A nanobody against archaeal translation initiation factor 5A

The site on archaeal translation initiation factor 5A posed a problem of mixed chemistry. Along its strands and the loops beside them, nonpolar side chains lay among amides and acids, so a binder had to cover the greasy groups without leaving the polar ones short of partners. All structures and effects on binding described here were computed, and none was measured.

Target sequence: MKQLSIRKTDAKSLKPGSYFIIDEEPCKVVSVEKSKPGKHGSAKANIMAIGFFDGRKRNVIMPVDRMVDVPVIDKRSATVIADLGDNLQLMDSDTYETYEVPRPKDEEMAAKIELNVGVEVWDLMGRKIITRVK

Starting nanobody: QVQLQESGGGSVQAGGSLKLSCAASGRTGSITLMGWFRQAPGQDREFVATIASNGRTNYADSVKGRFTISRDNAKNTGYLQMNSLKPEDTAVYYCAAFAKDASKSRPTKIYWGQGTQVTVSS

Residues are numbered sequentially along each chain, without an antibody numbering scheme. In the starting model, the nanobody's L33 (CDR1) and F98 (CDR3) rested on target I81, while framework F37 and F47 lay against target Y96. CDR2 met target N116 through T50 and R56, and R56 also paired with target E114. A script chose the swaps, all in the nanobody, and each candidate was built on the best design so far.

1. Relative to the starting design, L33F+R56L seemed in the prediction to disfavor complex formation. L33 in CDR1 had packed against target I81, L115 and N116, and R56 in CDR2 had formed a salt bridge with target E114. The candidate could not be placed with confidence, so the added bulk and the lost charge were both possible causes. It was dropped.

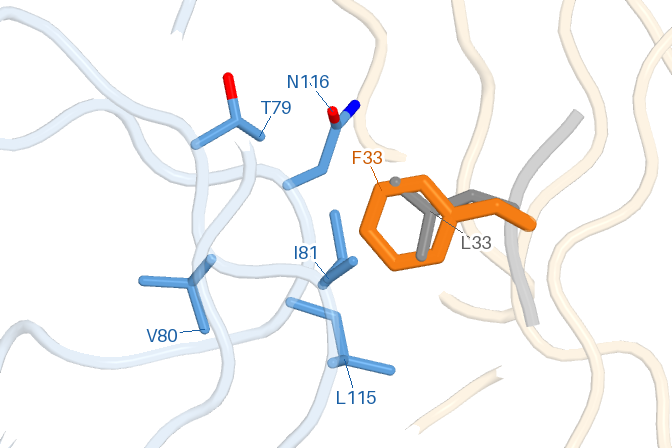
L33F near target I81, L115 and N116, with the old side chain gray, the new one orange and target residues blue. Only one of the repeated predictions is pictured each time, with dashes for its possible hydrogen bonds; only those that persist from model to model count as bonds in the text.

2. R56E+N58S against the starting design gave the latter a large advantage in predicted binding. These CDR2 swaps put an acid where arginine had paired with target E114 and shortened the residue that had hydrogen-bonded to target T79. Charge repulsion was a plausible cause, but no reliable pose emerged to confirm it. Neither swap was kept.

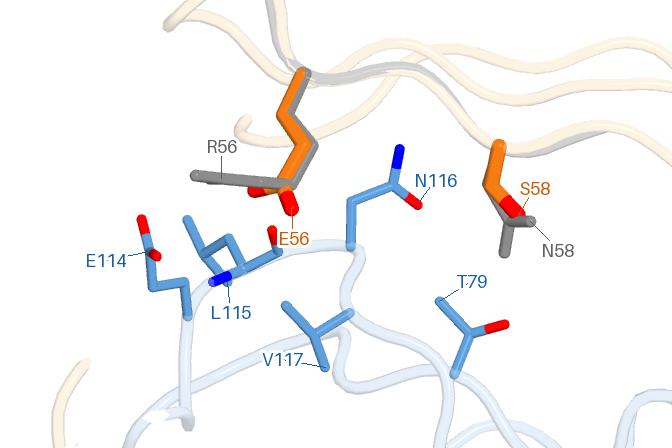
R56E+N58S laid onto the earlier pose, near target T79, E114 and N116.

3. Applied to this binder, T108V+K109D in CDR3 was predicted to be beneficial. Valine gave up threonine's side-chain hydrogen bond to target Q89 but retained the backbone bond and the packing on target I81. A wholly nonpolar group may have suited that isoleucine better. Position 109 had no lasting contact before or after, although its charge reversal could still have contributed. Both swaps were carried forward.

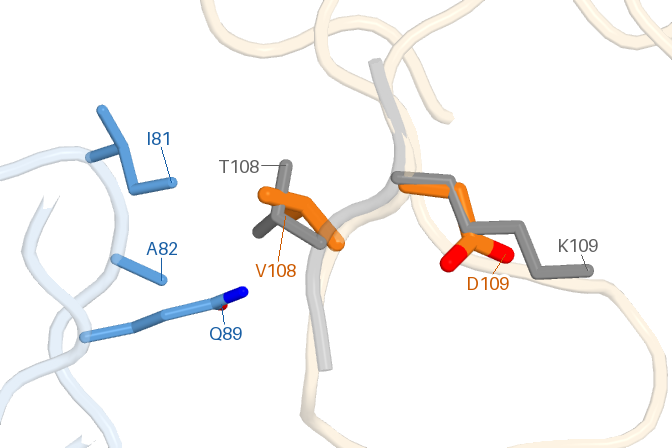
T108V+K109D with target I81, A82 and Q89.

4. With the best design so far as the baseline, T50N+I51Q in CDR2 kept predicted affinity about level. The binder, however, took a different pose. T50 had hydrogen-bonded to target N116, whereas N50 bonded to target Q89, and position 51 lost its faint contact with N116. The tie therefore said little about asparagine's fit in the original arrangement, and the pair was not adopted.

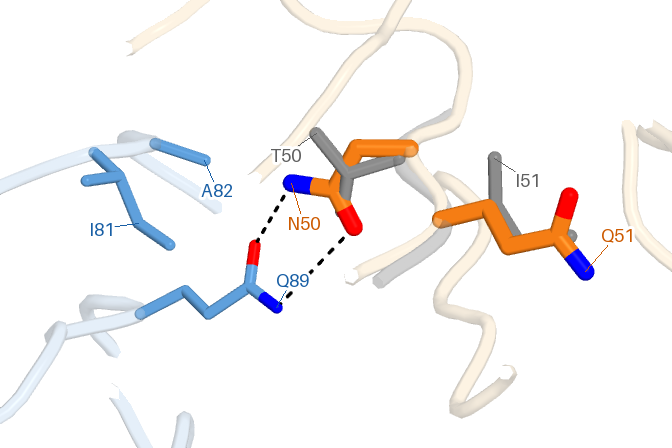
T50N+I51Q with the old binder laid onto the new pose, near target I81, A82 and Q89.

5. Introducing T57I+P107R raised the binder's predicted affinity. In CDR3, proline had only grazed target L84, Q89 and E100, while arginine packed along L84 and Q89 and formed a salt bridge with E100. A long chain with a positive tip plausibly suited this path toward an acid. Position 57 in CDR2 still only brushed target N116, but its neighbor N58 gained hydrogen bonds to that residue, so the credit could not be assigned to one swap. Both were retained.

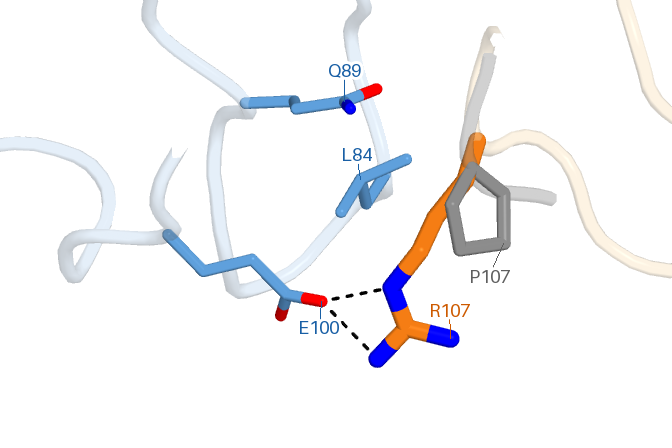
P107R with target L84, Q89 and E100.

6. Relative to the best design so far, R56E alone was computed to disfavor complex formation. Glutamate kept the backbone hydrogen bond and packing at target N116, but it lost the packing on target E114 and V117 and replaced the salt bridge with two negative charges close together. Binder N58 also lost its bond to the N116 side chain. The result suggested that this part of CDR2 needed a charge complementary to E114, and arginine stayed.

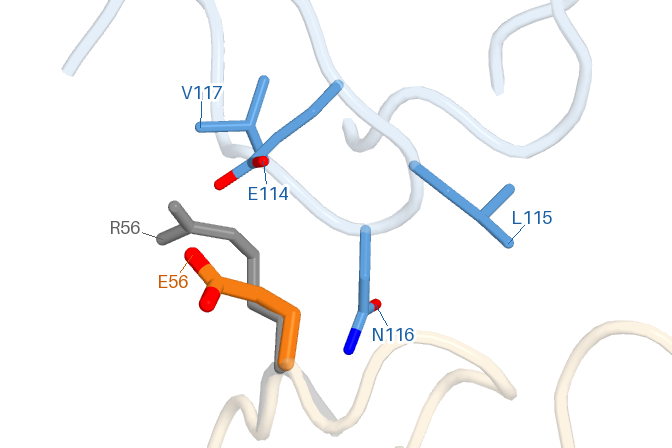
R56E with target E114, L115, N116 and V117.

7. F98R+I110F in CDR3, set against the best design so far, lost by a wide margin in predicted binding. F98 had covered target I81 and M91, while I110 had only skimmed target M91, Y96 and T98. No trustworthy pose was found. A charge on that nonpolar surface would probably have been costly, though crowding by the new ring at 110 was also possible. The pair was discarded.

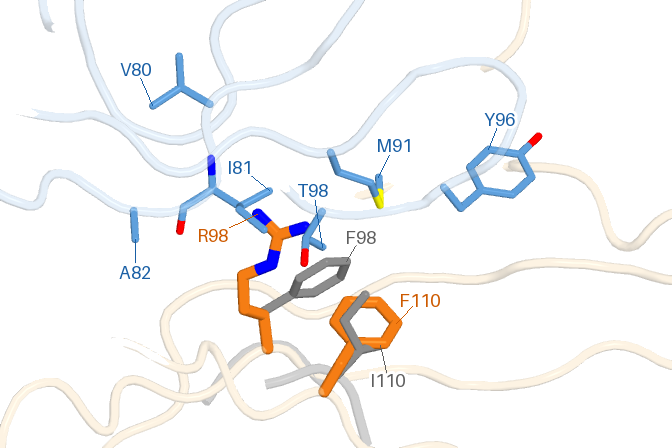
F98R+I110F laid onto the earlier pose, near target I81, M91, Y96 and T98.

8. Applied to this binder, N54V+F98L was predicted to be detrimental. In CDR2, valine lost asparagine's light contact with target E114 and L115. In CDR3, leucine reached target I81 but no longer M91. Binder F37 also left M91 and A52 left target N116, although framework R45 gained a backbone bond to target Y96. The contacts did not reveal which swap mattered more, and neither was kept.

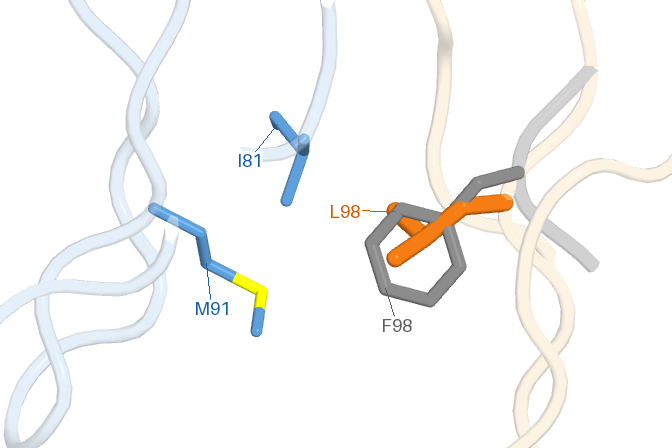
F98L with target I81 and M91.

9. With the best design so far as the baseline, D101R+R106G in CDR3 left predicted affinity roughly unchanged. R106 had packed on target L84 and hydrogen-bonded to its backbone, whereas glycine hardly reached that loop. Position 101 stayed clear of the target. Binder L33 lost its packing on target I81, while R45 and I110 gained contacts with target Y96 and M91, respectively. R106 thus appeared dispensable in this combination, but the swaps were not taken up.

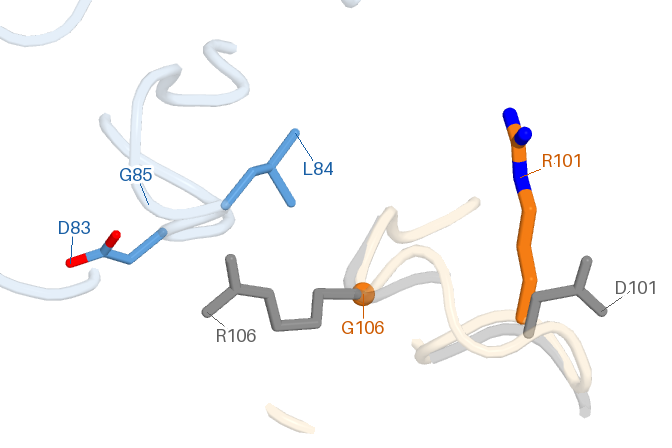
D101R+R106G with target D83, L84 and G85.

10. Introducing L33E into CDR1 sharply lowered predicted affinity. Leucine had nestled against target I81, L115 and N116, and with glutamate the complex had no dependable pose. A carboxylate there would presumably have had to shed water with no positive partner to repay the cost. As this swap came alone, it gave clear reason to keep the leucine.

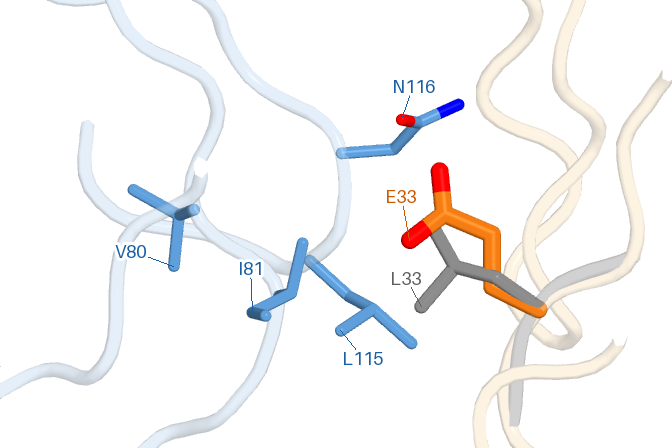
L33E laid onto the earlier pose, near target V80, I81, L115 and N116.

11. Relative to the best design so far, T32N in CDR1 seemed in the model to favor complex formation. Threonine had made only glancing contact with target I81 and L115. Asparagine hydrogen-bonded to the backbone of I81 and packed on L115, which binder L33 now ceased to touch. Its amide apparently reached a polar group at the edge of the nonpolar patch. The swap was carried forward.

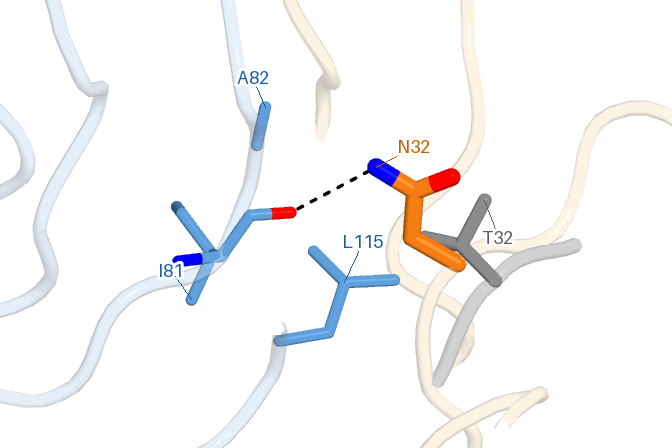
T32N with target I81, A82 and L115.

12. T50Y+N54Y in CDR2 against the best design so far gave the latter a large predicted advantage. T50 had hydrogen-bonded to target N116, and N54 by this stage bonded to target E114. The tyrosine variant could not be positioned reliably. One or both rings may have been too large for places held by small polar residues, and the pair was dropped.

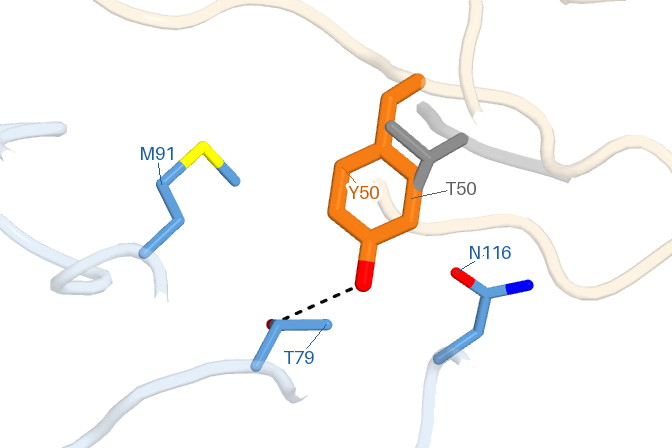
T50Y with target T79, M91 and N116.

13. Applied to this binder, F98I in CDR3 was predicted to be about neutral. Isoleucine held target I81, but both it and binder F37 lost target M91. Binder I110 settled onto target M91 and T98, perhaps compensating, and R45 gained a backbone bond to target Y96. An aromatic ring therefore seemed unnecessary at 98, and the lost M91 contacts were probably not the whole explanation for candidate 8. Phenylalanine remained.

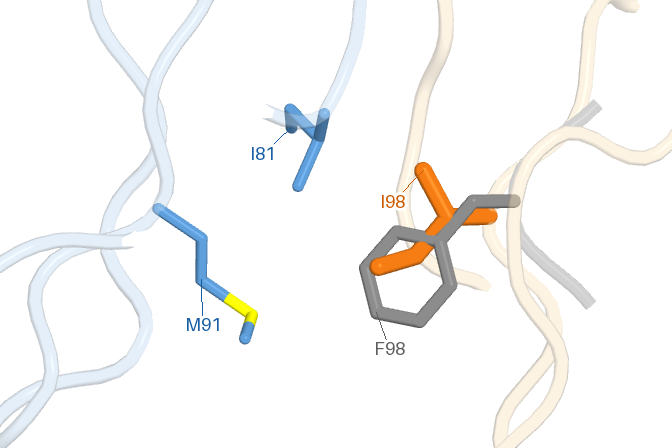
F98I with target I81 and M91.

14. With the best design so far as the baseline, L33F+R106N lowered predicted affinity. In CDR1, phenylalanine kept target I81 and N116 and added L115, but binder T50 lost its backbone bond to N116. In CDR3, asparagine gave up the packing and hydrogen bond at target L84. Since glycine at 106 had been tolerated in candidate 9, suspicion fell on the larger ring at 33, though it was never tested alone. Neither swap was kept.

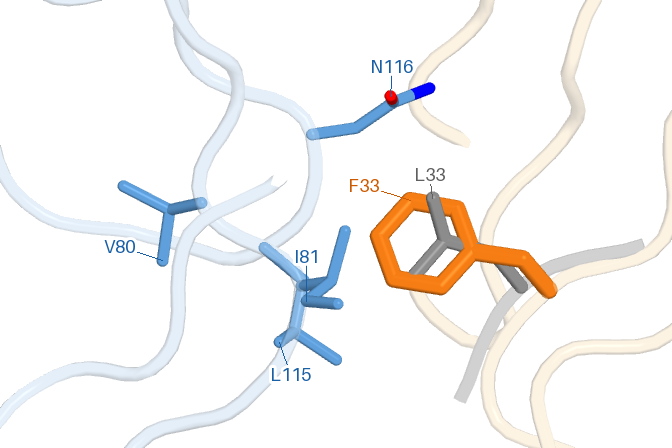
L33F with target V80, I81, L115 and N116.

15. Introducing L33M+N54S kept predicted affinity about where it was. In CDR1, flexible, nonpolar methionine packed on target I81 and N116 as leucine had. In CDR2, serine lost the hydrogen bond to target E114. Binder A52 slipped off N116, while R107 added packing on target E100. Both substitutes appeared tolerable together, but they were not adopted.

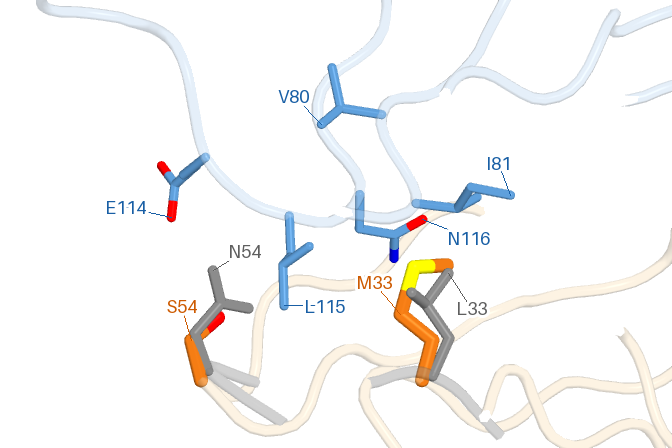
L33M+N54S with target I81, E114, L115 and N116.

16. Relative to the best design so far, L33I+F98D was computed to disfavor complex formation strongly. Both original residues, in CDR1 and CDR3, had rested on target I81, and no convincing pose survived their replacement. Aspartate facing I81 and M91 was the likelier culprit, in keeping with the arginine of candidate 7, but the branched isoleucine at 33 could not be cleared. The pair was discarded.

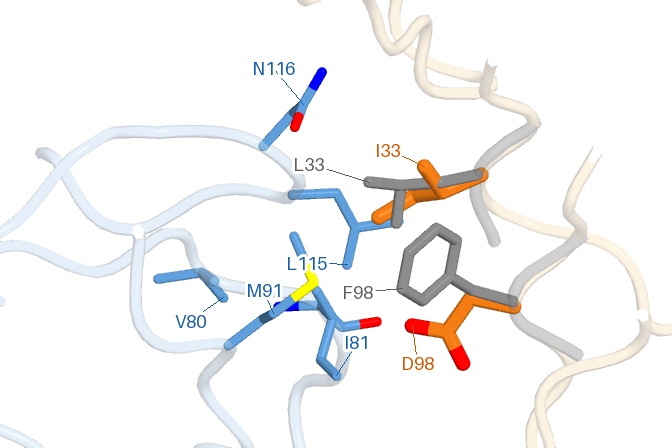
L33I+F98D laid onto the earlier pose, near target I81, M91, L115 and N116.

17. N54S+V108G against the best design so far gave the latter the advantage in predicted binding. Serine in CDR2 lost contact with target E114. Glycine in CDR3 kept the backbone bond to target Q89 but none of valine's packing on target I81 and A82, and binder F98 traded target M91 for A82 and Q89. Because N54S had been tolerated in candidate 15, the missing valine side chain was the more probable cause. The swaps were not retained.

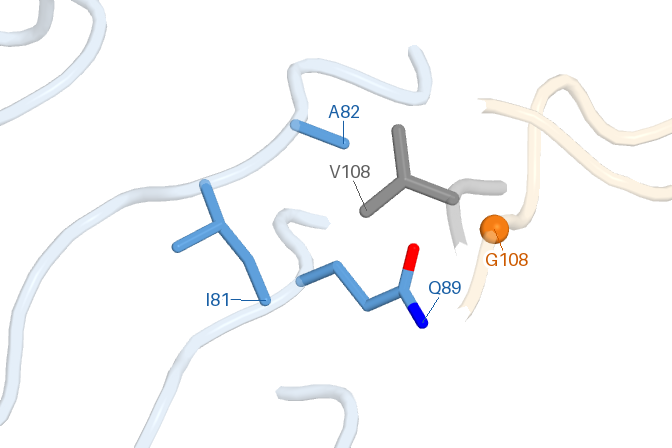
V108G with target I81, A82 and Q89.

The best design overall was candidate 11, which carried T32N+T57I+P107R+T108V+K109D. It was predicted to bind far better than the start, with moderate confidence in its modelled interface.

Final nanobody: QVQLQESGGGSVQAGGSLKLSCAASGRTGSINLMGWFRQAPGQDREFVATIASNGRINYADSVKGRFTISRDNAKNTGYLQMNSLKPEDTAVYYCAAFAKDASKSRRVDIYWGQGTQVTVSS

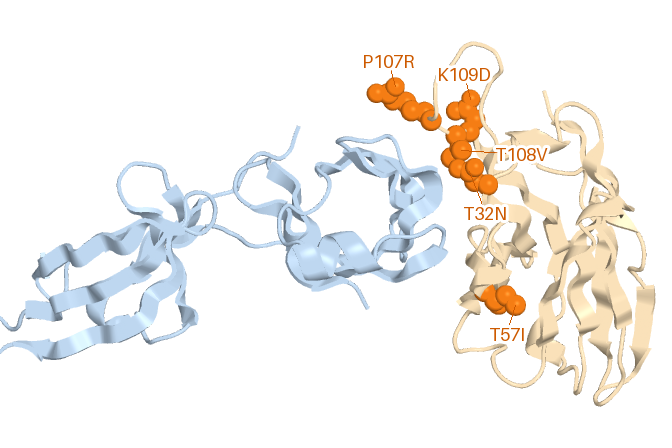
The final complex, with the target pale blue, the binder pale orange and side chains that differ from the start as orange spheres.

For this target, the predictions favored a nonpolar center around target I81 and M91. The binder supplied it with leucine or methionine at 33, phenylalanine or isoleucine at 98, and valine at 108, while framework F37 and F47 covered target Y96. Around that center they favored well-placed polar groups: binder N32 at the backbone of target I81, T50 and N58 at target N116, and arginines at 56 and 107 opposite target E114 and E100. Binder positions 54 and 106 accepted smaller residues in some combinations.

The clearest things to avoid were acids at binder positions 33 and 56, each of which weakened predicted binding on its own. Evidence from paired swaps also argued, less firmly, against a charge at 98, aromatic bulk at 33, 50 or 54, and removal of the side chain at 108.